User: What is the target?

Model: It is high mobility group protein B1 (HMGB1) from tetrapods, a DNA-binding protein with two helical box domains.

User: And the site? Here are the sequences.

Target: MGKGDRKKPRGKMSSYAFFVQTCREEHKKRHPDASVNFSEFSKKCSERWKTMSAKEKGKFEDMAKADKARYEREMKTYIPPKGETKKKFKDPNAPKRPPSAFFLFCSEYRPKIKGEHPGLSIGDVAKKLGEMWNNTAADDKQPYERKAAKLKGKYEKDTAAYRL

Starting minibinder, 79 residues: SEEYIEKLAKEFAEDVKDEYEDFLDFLEENGIEDLDPEMFQEMMIIFFMKNGMEDKAIIVAEHFPNPENFKRLIKLLEQ

The predicted pose of the binder on its target:
Amino acid sequence: MGKGDRKKPRGKMSSYAFFVQTCREEHKKRHPDASVNFSEFSKKCSERWKTMSAKEKGKFEDMAKADKARYEREMKTYIPPKGETKKKFKDPNAPKRPPSAFFLFCSEYRPKIKGEHPGLSIGDVAKKLGEMWNNTAADDKQPYERKAAKLKGKYEKDTAAYRL
Amino acid sequence: SEEYIEKLAKEFAEDVKDEYEDFLDFLEENGIEDLDPEMFQEMMIIFFMKNGMEDKAIIVAEHFPNPENFKRLIKLLEQ
């Protein structure tokens, strides 16, 4: 569930992204309850894209051009929140934001997944981490939620002190 | 080829440069720092998935599977 109350325009889509979206929508119609296998799906998309004629690709290029125009129009009226800057140059003395429950989970399980399934691609590892978290029962999420809440409390105290 | 990867990286970087800033906010909000390149890429894929941008997640995952190619994308996003 996204945060639509910011009124930030939807991001641009390239011609290939529109093509991938179309392929994904077609796949969901055929297999509405199946999760996508990223490696197999992406390979099919890539192979189709490579064999498509310039005319067929042109349709998606036209979509991308129109979407770029849409995005540029919407961005002209969008007012970003104050302080929109790249975060990589932040004050090294500022308190560091604490890890979320999800990230604590990922940090624990990522090496286990890679050890148990050493052949998984980067995309498949990412997908498996997200799926495992979504499928974890609320009681089993509680240790991560409690640890995240404790770290967040410390962060809030450190931030209040830093701002003084 | 190097030329193909550079073209792909430039096109995709332009497509997602504003979402990349949202991704950096996601990292900060989740306390995600000091990641190696593979984990950074995994978090970016997860970010796109969580935000309903599955098409972009697939592109990052499958067209930049090599860490050096992914670094090229990130370099473009950060210039």
């Amino acid at each position: 569930m996204g945060k639509g109350d910011r009124k930030k325009p939807r991001g641009k889509m390239s011609s290939y992204a529109f093509f991938v979206q179309t392929c994904r929508e077609e796949h969901k119609k055929r297999h509405p309850d199946a999760s996508v296998n990223f490696s197999e799906f992406s390979k099919k998309c890539s192979e189709r894209w490579k064999t498509m004629s310039a005319k067929e690709k042109g349709k998606f290029e036209d979509m991308a051009k129109a979407d770029k125009a849409r995005y540029e129009r919407e961005m002209k009226t969008y007012i970003p929140p104050k302080g929109e800057t790249k975060k990589k140059f932040k004050d090294p003395n500022a308190p560091k934001r604490p890890p979320s429950a999800f990230f604590l989970f990922c940090s624990e399980y990522r090496p286990k997944i890679k050890g148990e399934h050493p052949g998984l691609s980067i995309g498949d590892v990412a997908k498996k981490l997200g799926e495992m978290w979504n499928n974890t029962a609320a009681d089993d999420k509680q240790p991560y939620e409690r640890k995240a809440a404790k770290l967040k409390g410390k962060y809030e105290k450190d931030t209040a002190a830093y701002r003084l | 080829s190097e030329e193909y990867i550079e073209k792909l990286a430039k096109e995709f970087a332009e497509d997602v440069k504003d979402e990349y800033e949202d991704f950096l906010d996601f990292l900060e909000e989740n306390g995600i720092e000091d990641l190696d390149p593979e984990m950074f890429q995994e978090m970016m894929i997860i970010f796109f998935m969580k935000n309903g941008m599955e098409d972009k997640a697939i592109i990052v995952a499958e067209h930049f599977p090599n860490p050096e190619n992914f670094k090229r994308l990130i370099k473009l996003l950060e210039q």

Model: The site spans helices of both boxes and nearby loops, with a mix of basic, polar and hydrophobic side chains. All structures here are computed, and so is every verdict on whether binding rises, falls or holds; nothing is measured. Each round makes one or more swaps in the working design, the best binder so far.

User: Can the E42W variant, changed in the binder's helix 2, out-bind the starting design?

Model: No, it is predicted to fall short. A bulky indole replaces a carboxylate, but neither version has a reliably modelled place on the target, so contacts cannot explain the loss.

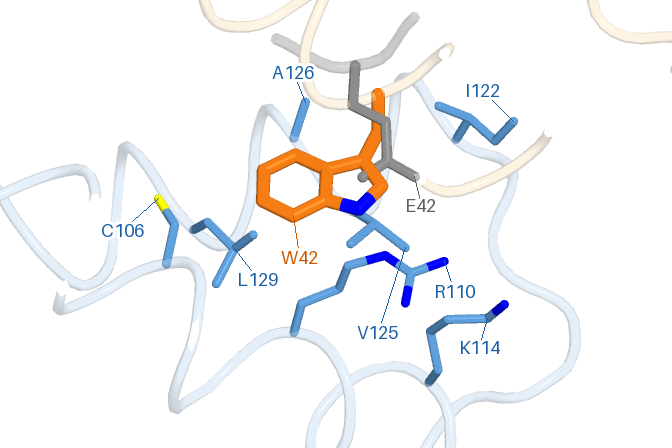
E42W near the target's Arg110, Val125 and Ala126, with the old side chain gray, the new one orange and target residues blue. Here and below, any dashes link polar atoms that lie close in one sampled model; the text follows the consensus of the predictions, so the two can differ.

User: Is binding enhanced by N30K, in helix 1?

Model: No, predicted binding is diminished. A short, neutral amide becomes a long, positive side chain. The placement is again too uncertain to say why that hurts.

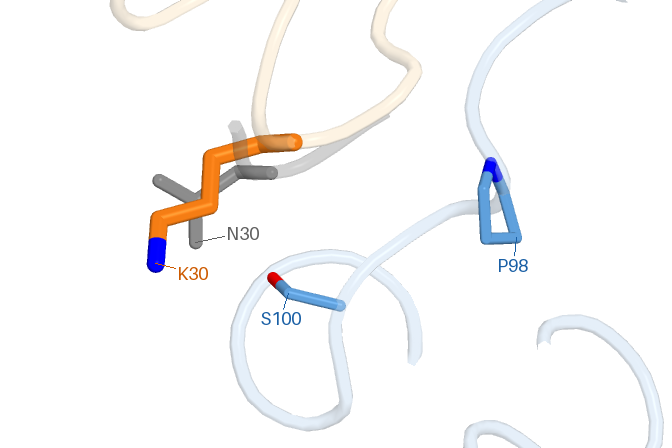
N30K beside the target's Pro98 and Ser100.

User: How does binding shift, if at all, with E29S in helix 1 plus E62Q in helix 3?

Model: It shifts downward in the prediction. Both swaps remove a negative charge, but with no dependable model of the complex, neither can be singled out. The starting design stays.

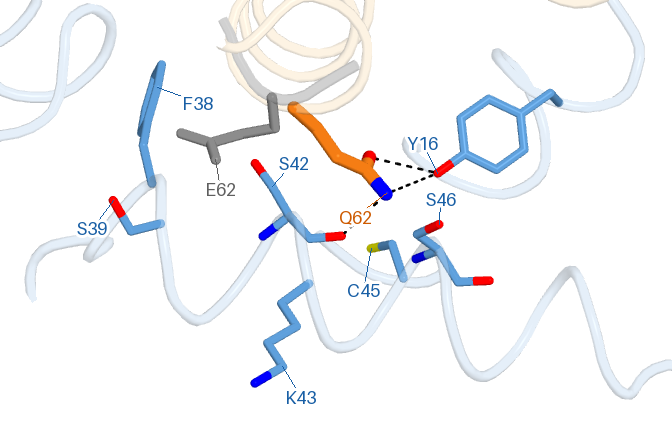
E62Q with the target's Tyr16, Phe38, Ser42 and neighbors.

User: Would ordering M39W, in helix 2, give me a better binder?

Model: Yes, a better one by prediction, and the complex now has a well-defined arrangement. The binder's Trp39 rests against the target's Phe103, Ser107 and Arg110. Its broad ring suits both an aromatic neighbor and an arginine, and may anchor the binder where flexible methionine does not. M39W enters the working design.

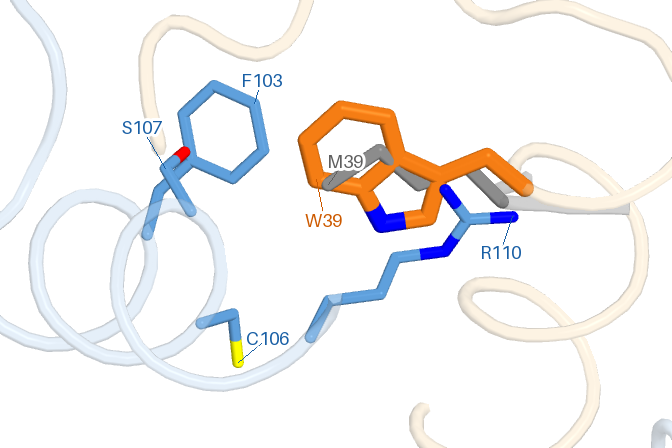
M39W among the target's Phe103, Cys106, Ser107 and Arg110.

User: Say what E42V, in helix 2, does to the interaction.

Model: It is predicted to loosen it greatly. In the working design, Glu42 forms a salt bridge with the target's Arg110 and lies against Val125 and Ala126. With valine, the binder has no clear placement. Like tryptophan earlier, valine cannot pair with arginine, which may account for both losses.

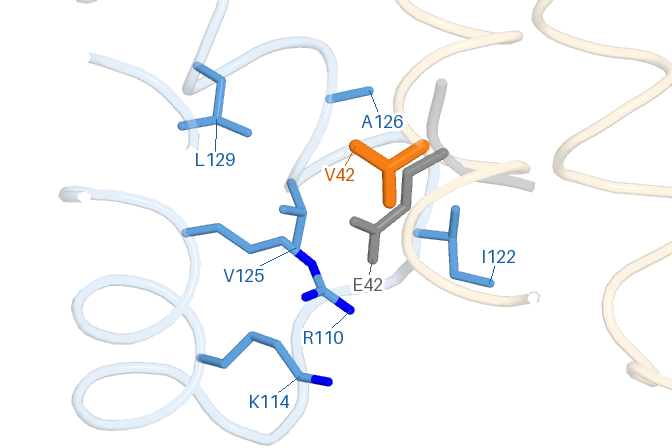
E42V near the target's Arg110, Val125 and Ala126.

User: Can N30D, in helix 1, out-bind the working design?

Model: No, it is expected to fall short. The binder's Asn30 hydrogen-bonds to the target's Ser100 through both backbone and side chain, whereas the aspartate variant cannot be placed reliably. Aspartate has nearly the same shape but is charged and lacks the amide's hydrogen-bond donor, so the amide itself seems to matter.

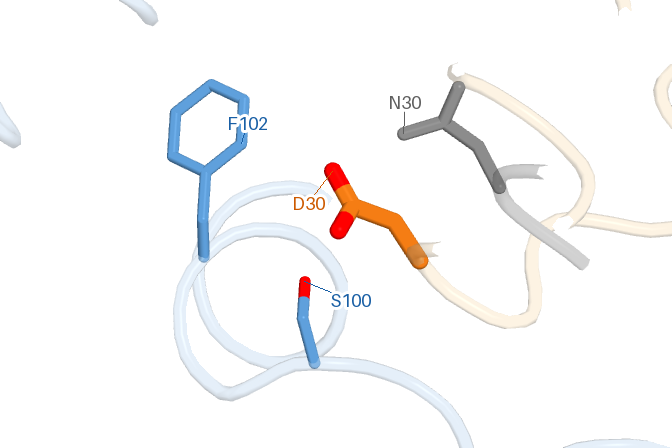
N30D beside the target's Ser100 and Phe102.

User: Is binding enhanced by N30P, at that same position?

Model: No, it is sharply diminished in the prediction, and the placement becomes uncertain. Proline has neither a side-chain amide nor a backbone NH, and it tends to distort helices. It probably cannot reproduce asparagine's pairing with the target's Ser100.

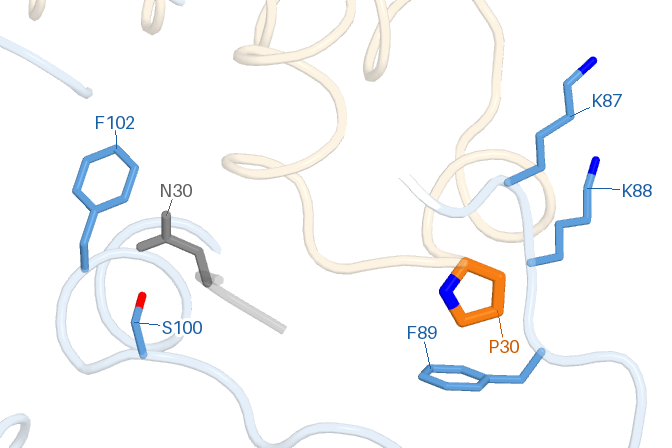
N30P overlaid on the earlier design's pose, near the target's Phe89, Ser100 and Phe102.

User: How does binding shift with M43W, in helix 2?

Model: Predicted binding shifts far downward. The binder's Met43 touches the target's Cys106, while the tryptophan variant has no trustworthy arrangement. A large, rigid ring may not fit a space that a slender methionine can adapt to.

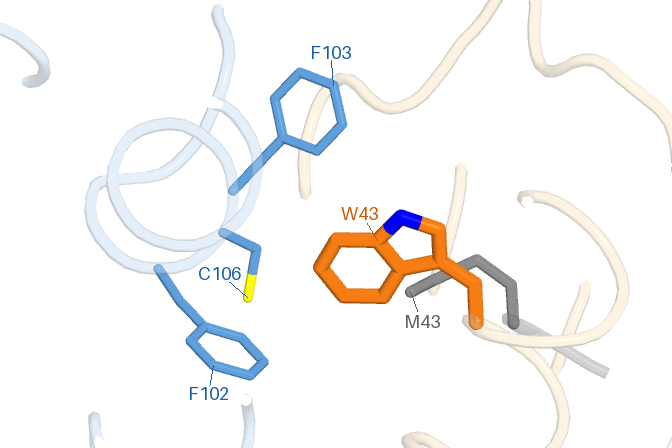
M43W near the target's Phe102, Phe103 and Cys106.

User: Would ordering E29D, in helix 1, give me a better binder?

Model: No, a roughly equivalent one by prediction. Either acid only grazes the target's Arg97, so shortening the side chain while keeping its charge changes little. Glu29 stays.

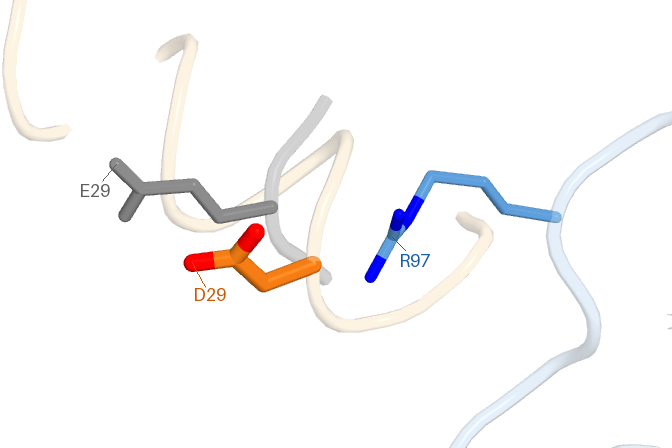
E29D beside the target's Arg97.

User: Say what E42D, in helix 2, does to the interaction.

Model: It loosens the predicted interaction greatly, leaving no clear placement. Aspartate keeps the charge but is one carbon shorter. Glutamate's length is probably needed to reach the target's Arg110 while lying against Val125 and Ala126.

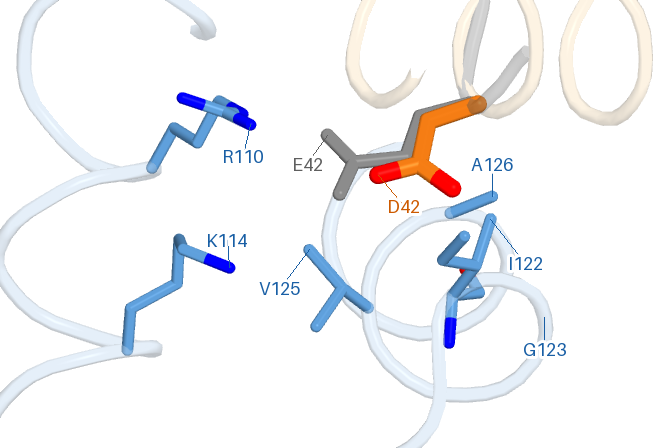
E42D overlaid on the earlier design's pose, near the target's Arg110, Val125 and Ala126.

User: Can E33H, in the loop between helices 1 and 2, out-bind the working design?

Model: Yes, it can, by a large predicted margin. The binder's Glu33 forms a salt bridge with the target's Lys96. Histidine instead lies against that lysine and hydrogen-bonds to the backbone of Arg97. Elsewhere, the binder's Met43 gains contact with the target's Phe103, while the binder's Glu28 loses a backbone hydrogen bond to Arg97. A ring that fits against the target's loop may be worth more than an exposed charge pair. E33H is carried forward.

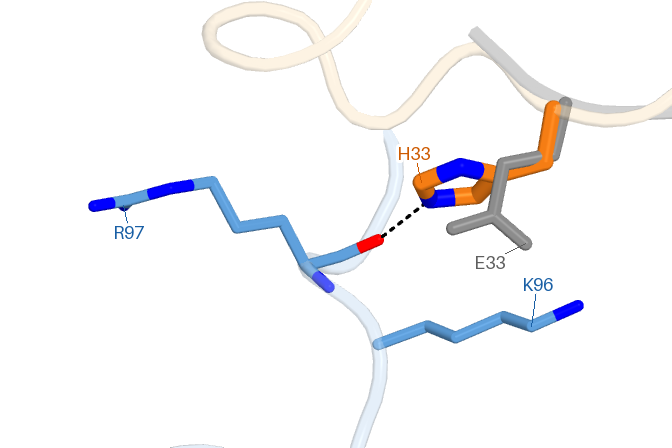
E33H with the target's Lys96 and Arg97.

User: Is binding enhanced by E38V together with W39T, both in helix 2?

Model: No, predicted binding is heavily diminished, and the placement turns uncertain. In the working design, Glu38 forms salt bridges with the target's Arg110 and Lys114 and touches Ile122, while Trp39 covers Phe103, Cys106 and Arg110. The small, branched replacements offer neither the charge nor the broad ring, though this round cannot divide the loss between them.

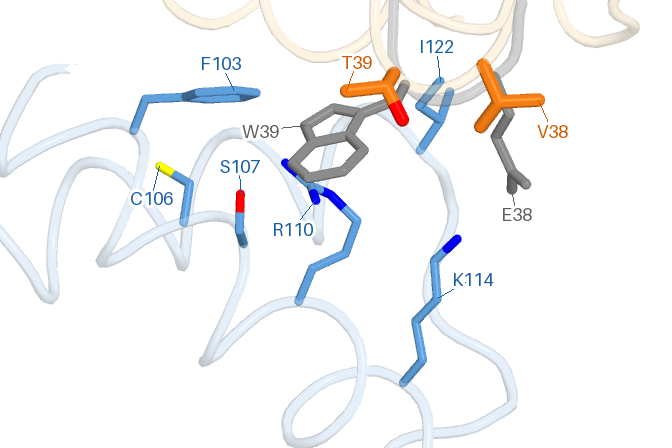
W39T and E38V near the target's Phe103, Arg110, Lys114 and Ile122.

User: How does binding shift with D15N, in helix 1?

Model: It is computed to shift upward. The binder's Asp15 only brushes the target's Lys12 and Ser14, whereas asparagine settles against Ser14. A neutral amide may sit more easily by that small polar residue. However, the binder's Glu54 also loses close contact with the target's Arg24, so the contacts explain the gain only partly. D15N is kept.

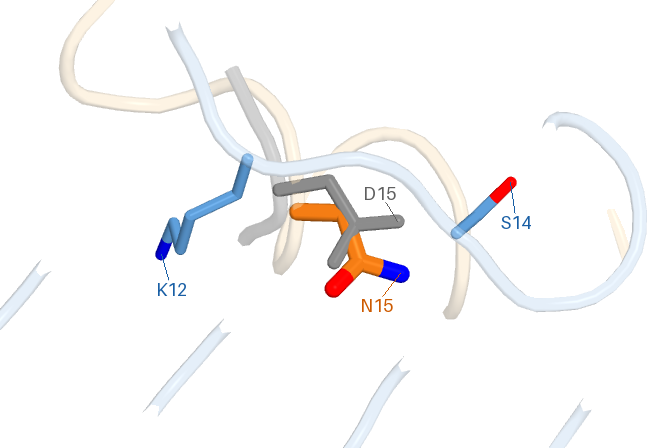
D15N beside the target's Lys12 and Ser14.

User: Would ordering I32M, in the loop after helix 1, with D55A in helix 3 give me a better binder?

Model: Yes, a better binder is predicted. The binder's Ile32 touches the target's Phe103, and the longer methionine reaches Phe102 as well. The binder's Asp55 sits against the target's Ala17, while alanine sits against Val20 and Gln21. Both plausibly improve nonpolar fit, but neither can be credited alone.

Other contacts move too. The binder's Asn15 trades its contact with the target's Ser14 for a backbone hydrogen bond with Lys12, and the binder's Asp18 engages the target's Lys8. The binder's Met43 and Ile46 lose the target's Cys106 and Leu129, respectively. Both swaps join the working design.

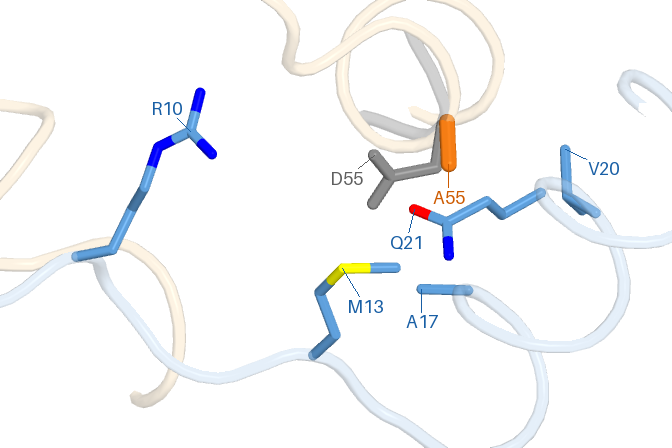
D55A near the target's Ala17, Val20 and Gln21.

User: Say what N30I, in helix 1, does to the interaction.

Model: It loosens it greatly in the prediction. Isoleucine still touches the target's Ser100 and keeps the backbone hydrogen bond, but cannot make the side-chain one. The binder's Met32 and Lys50 also lose the target's Phe102, and its Leu35 loses Phe103. Asparagine may help hold this whole region in position.

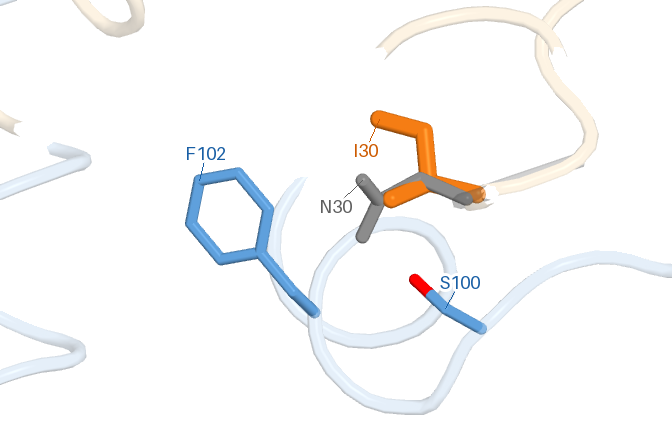
N30I beside the target's Ser100 and Phe102.

User: Can E29D, in helix 1, out-bind the working design as it now stands?

Model: No, the prediction is again about a tie. Both acids make only glancing contact with the target's Arg97. The binder's Ile58 loses contact with the target's Ser42, at no evident cost. Glu29 remains.

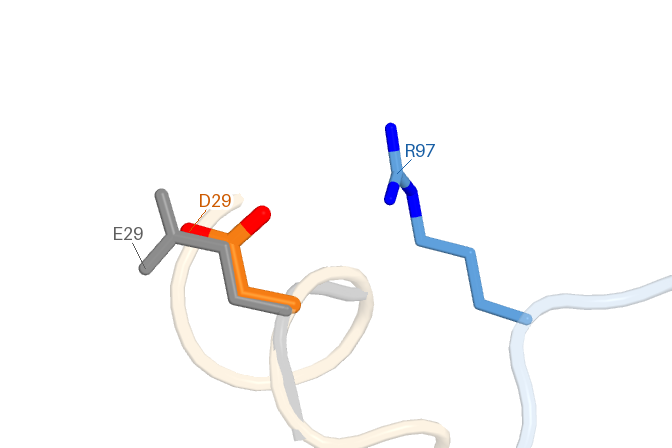
E29D next to the target's Arg97.

User: Is binding enhanced by N30T, in helix 1?

Model: No, it is expected to be strongly diminished. Threonine stays against the target's Ser100 and preserves the backbone hydrogen bond, but its hydroxyl does not replace the side-chain bond. Taken with lysine, aspartate, proline and isoleucine, this suggests a need for asparagine's particular reach and amide chemistry.

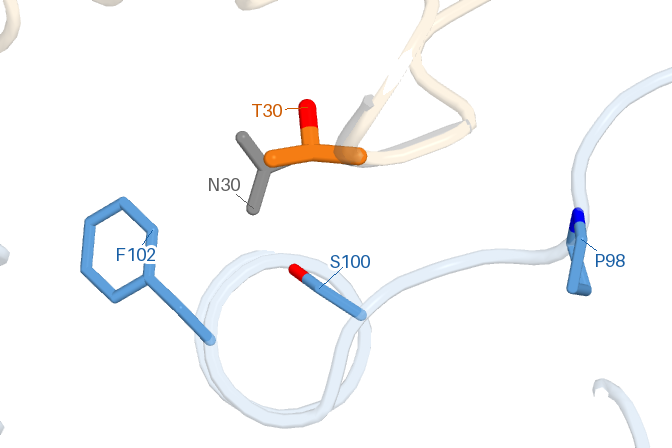
N30T with the target's Pro98, Ser100 and Phe102.

User: How does binding shift with I59F, in helix 3?

Model: It shifts far downward in the prediction. The binder's Ile59 fits against the target's Tyr16 and Ala17, whereas phenylalanine keeps only Tyr16. The binder also loses the backbone bond from Asn15 to the target's Lys12, and the contacts of Lys50 and His63 with the target's Phe102 and Tyr16, respectively. The larger ring probably pushes the surfaces out of alignment.

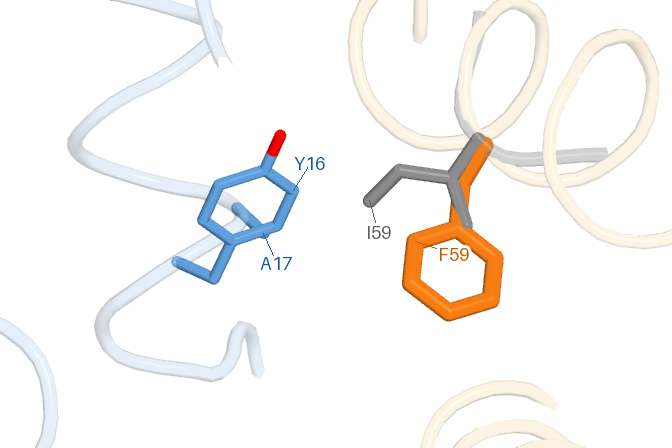
I59F beside the target's Tyr16 and Ala17.

User: Which design is best overall?

Model: The one carrying D15N, I32M, E33H, M39W and D55A. It is predicted to bind far better than the start, with a confidently modelled interface.

Final sequence: SEEYIEKLAKEFAENVKDEYEDFLDFLEENGMHDLDPEWFQEMMIIFFMKNGMEAKAIIVAEHFPNPENFKRLIKLLEQ

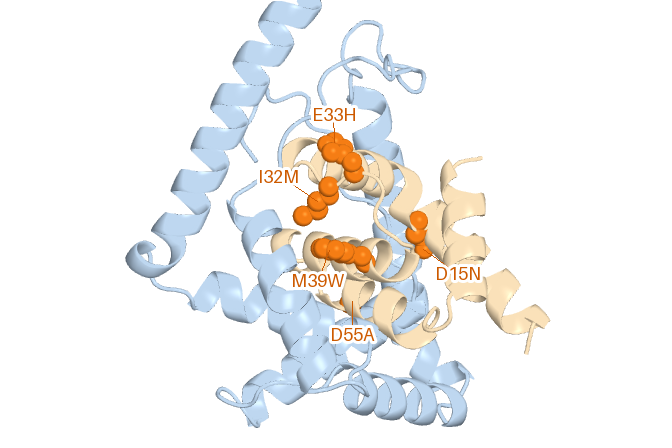
The whole final complex, with the target pale blue, the binder pale orange and side chains that differ from the start as orange spheres.

User: So what does this target want from a binder?

Model: At the second box, the predictions favor a broad aromatic at binder position 39, against the target's Phe103 and Arg110, and a full-length glutamate at 42 to pair with Arg110. The binder's Glu38 adds salt bridges to the target's Arg110 and Lys114, though it is never changed alone.

Along the target's loop leading into that box, they favor asparagine at binder position 30 for Ser100, and histidine at 33 for Lys96 and the Arg97 backbone. Position 29 accepts either acid.

At the first box, they favor a neutral amide at binder position 15, near the target's Lys12, and a compact hydrophobic side chain at 59, against Tyr16 and Ala17. Alanine at 55, by the target's Val20, and methionine at 32, over Phe102 and Phe103, are supported only as a pair.

The predictions argue against bulky rings at binder positions 43 and 59, shortening or neutralizing Glu42, shrinking 38 and 39 together, and replacing Asn30. Although the target is rich in lysine and arginine, they do not favor acid everywhere: positions 15 and 33 fare better without it.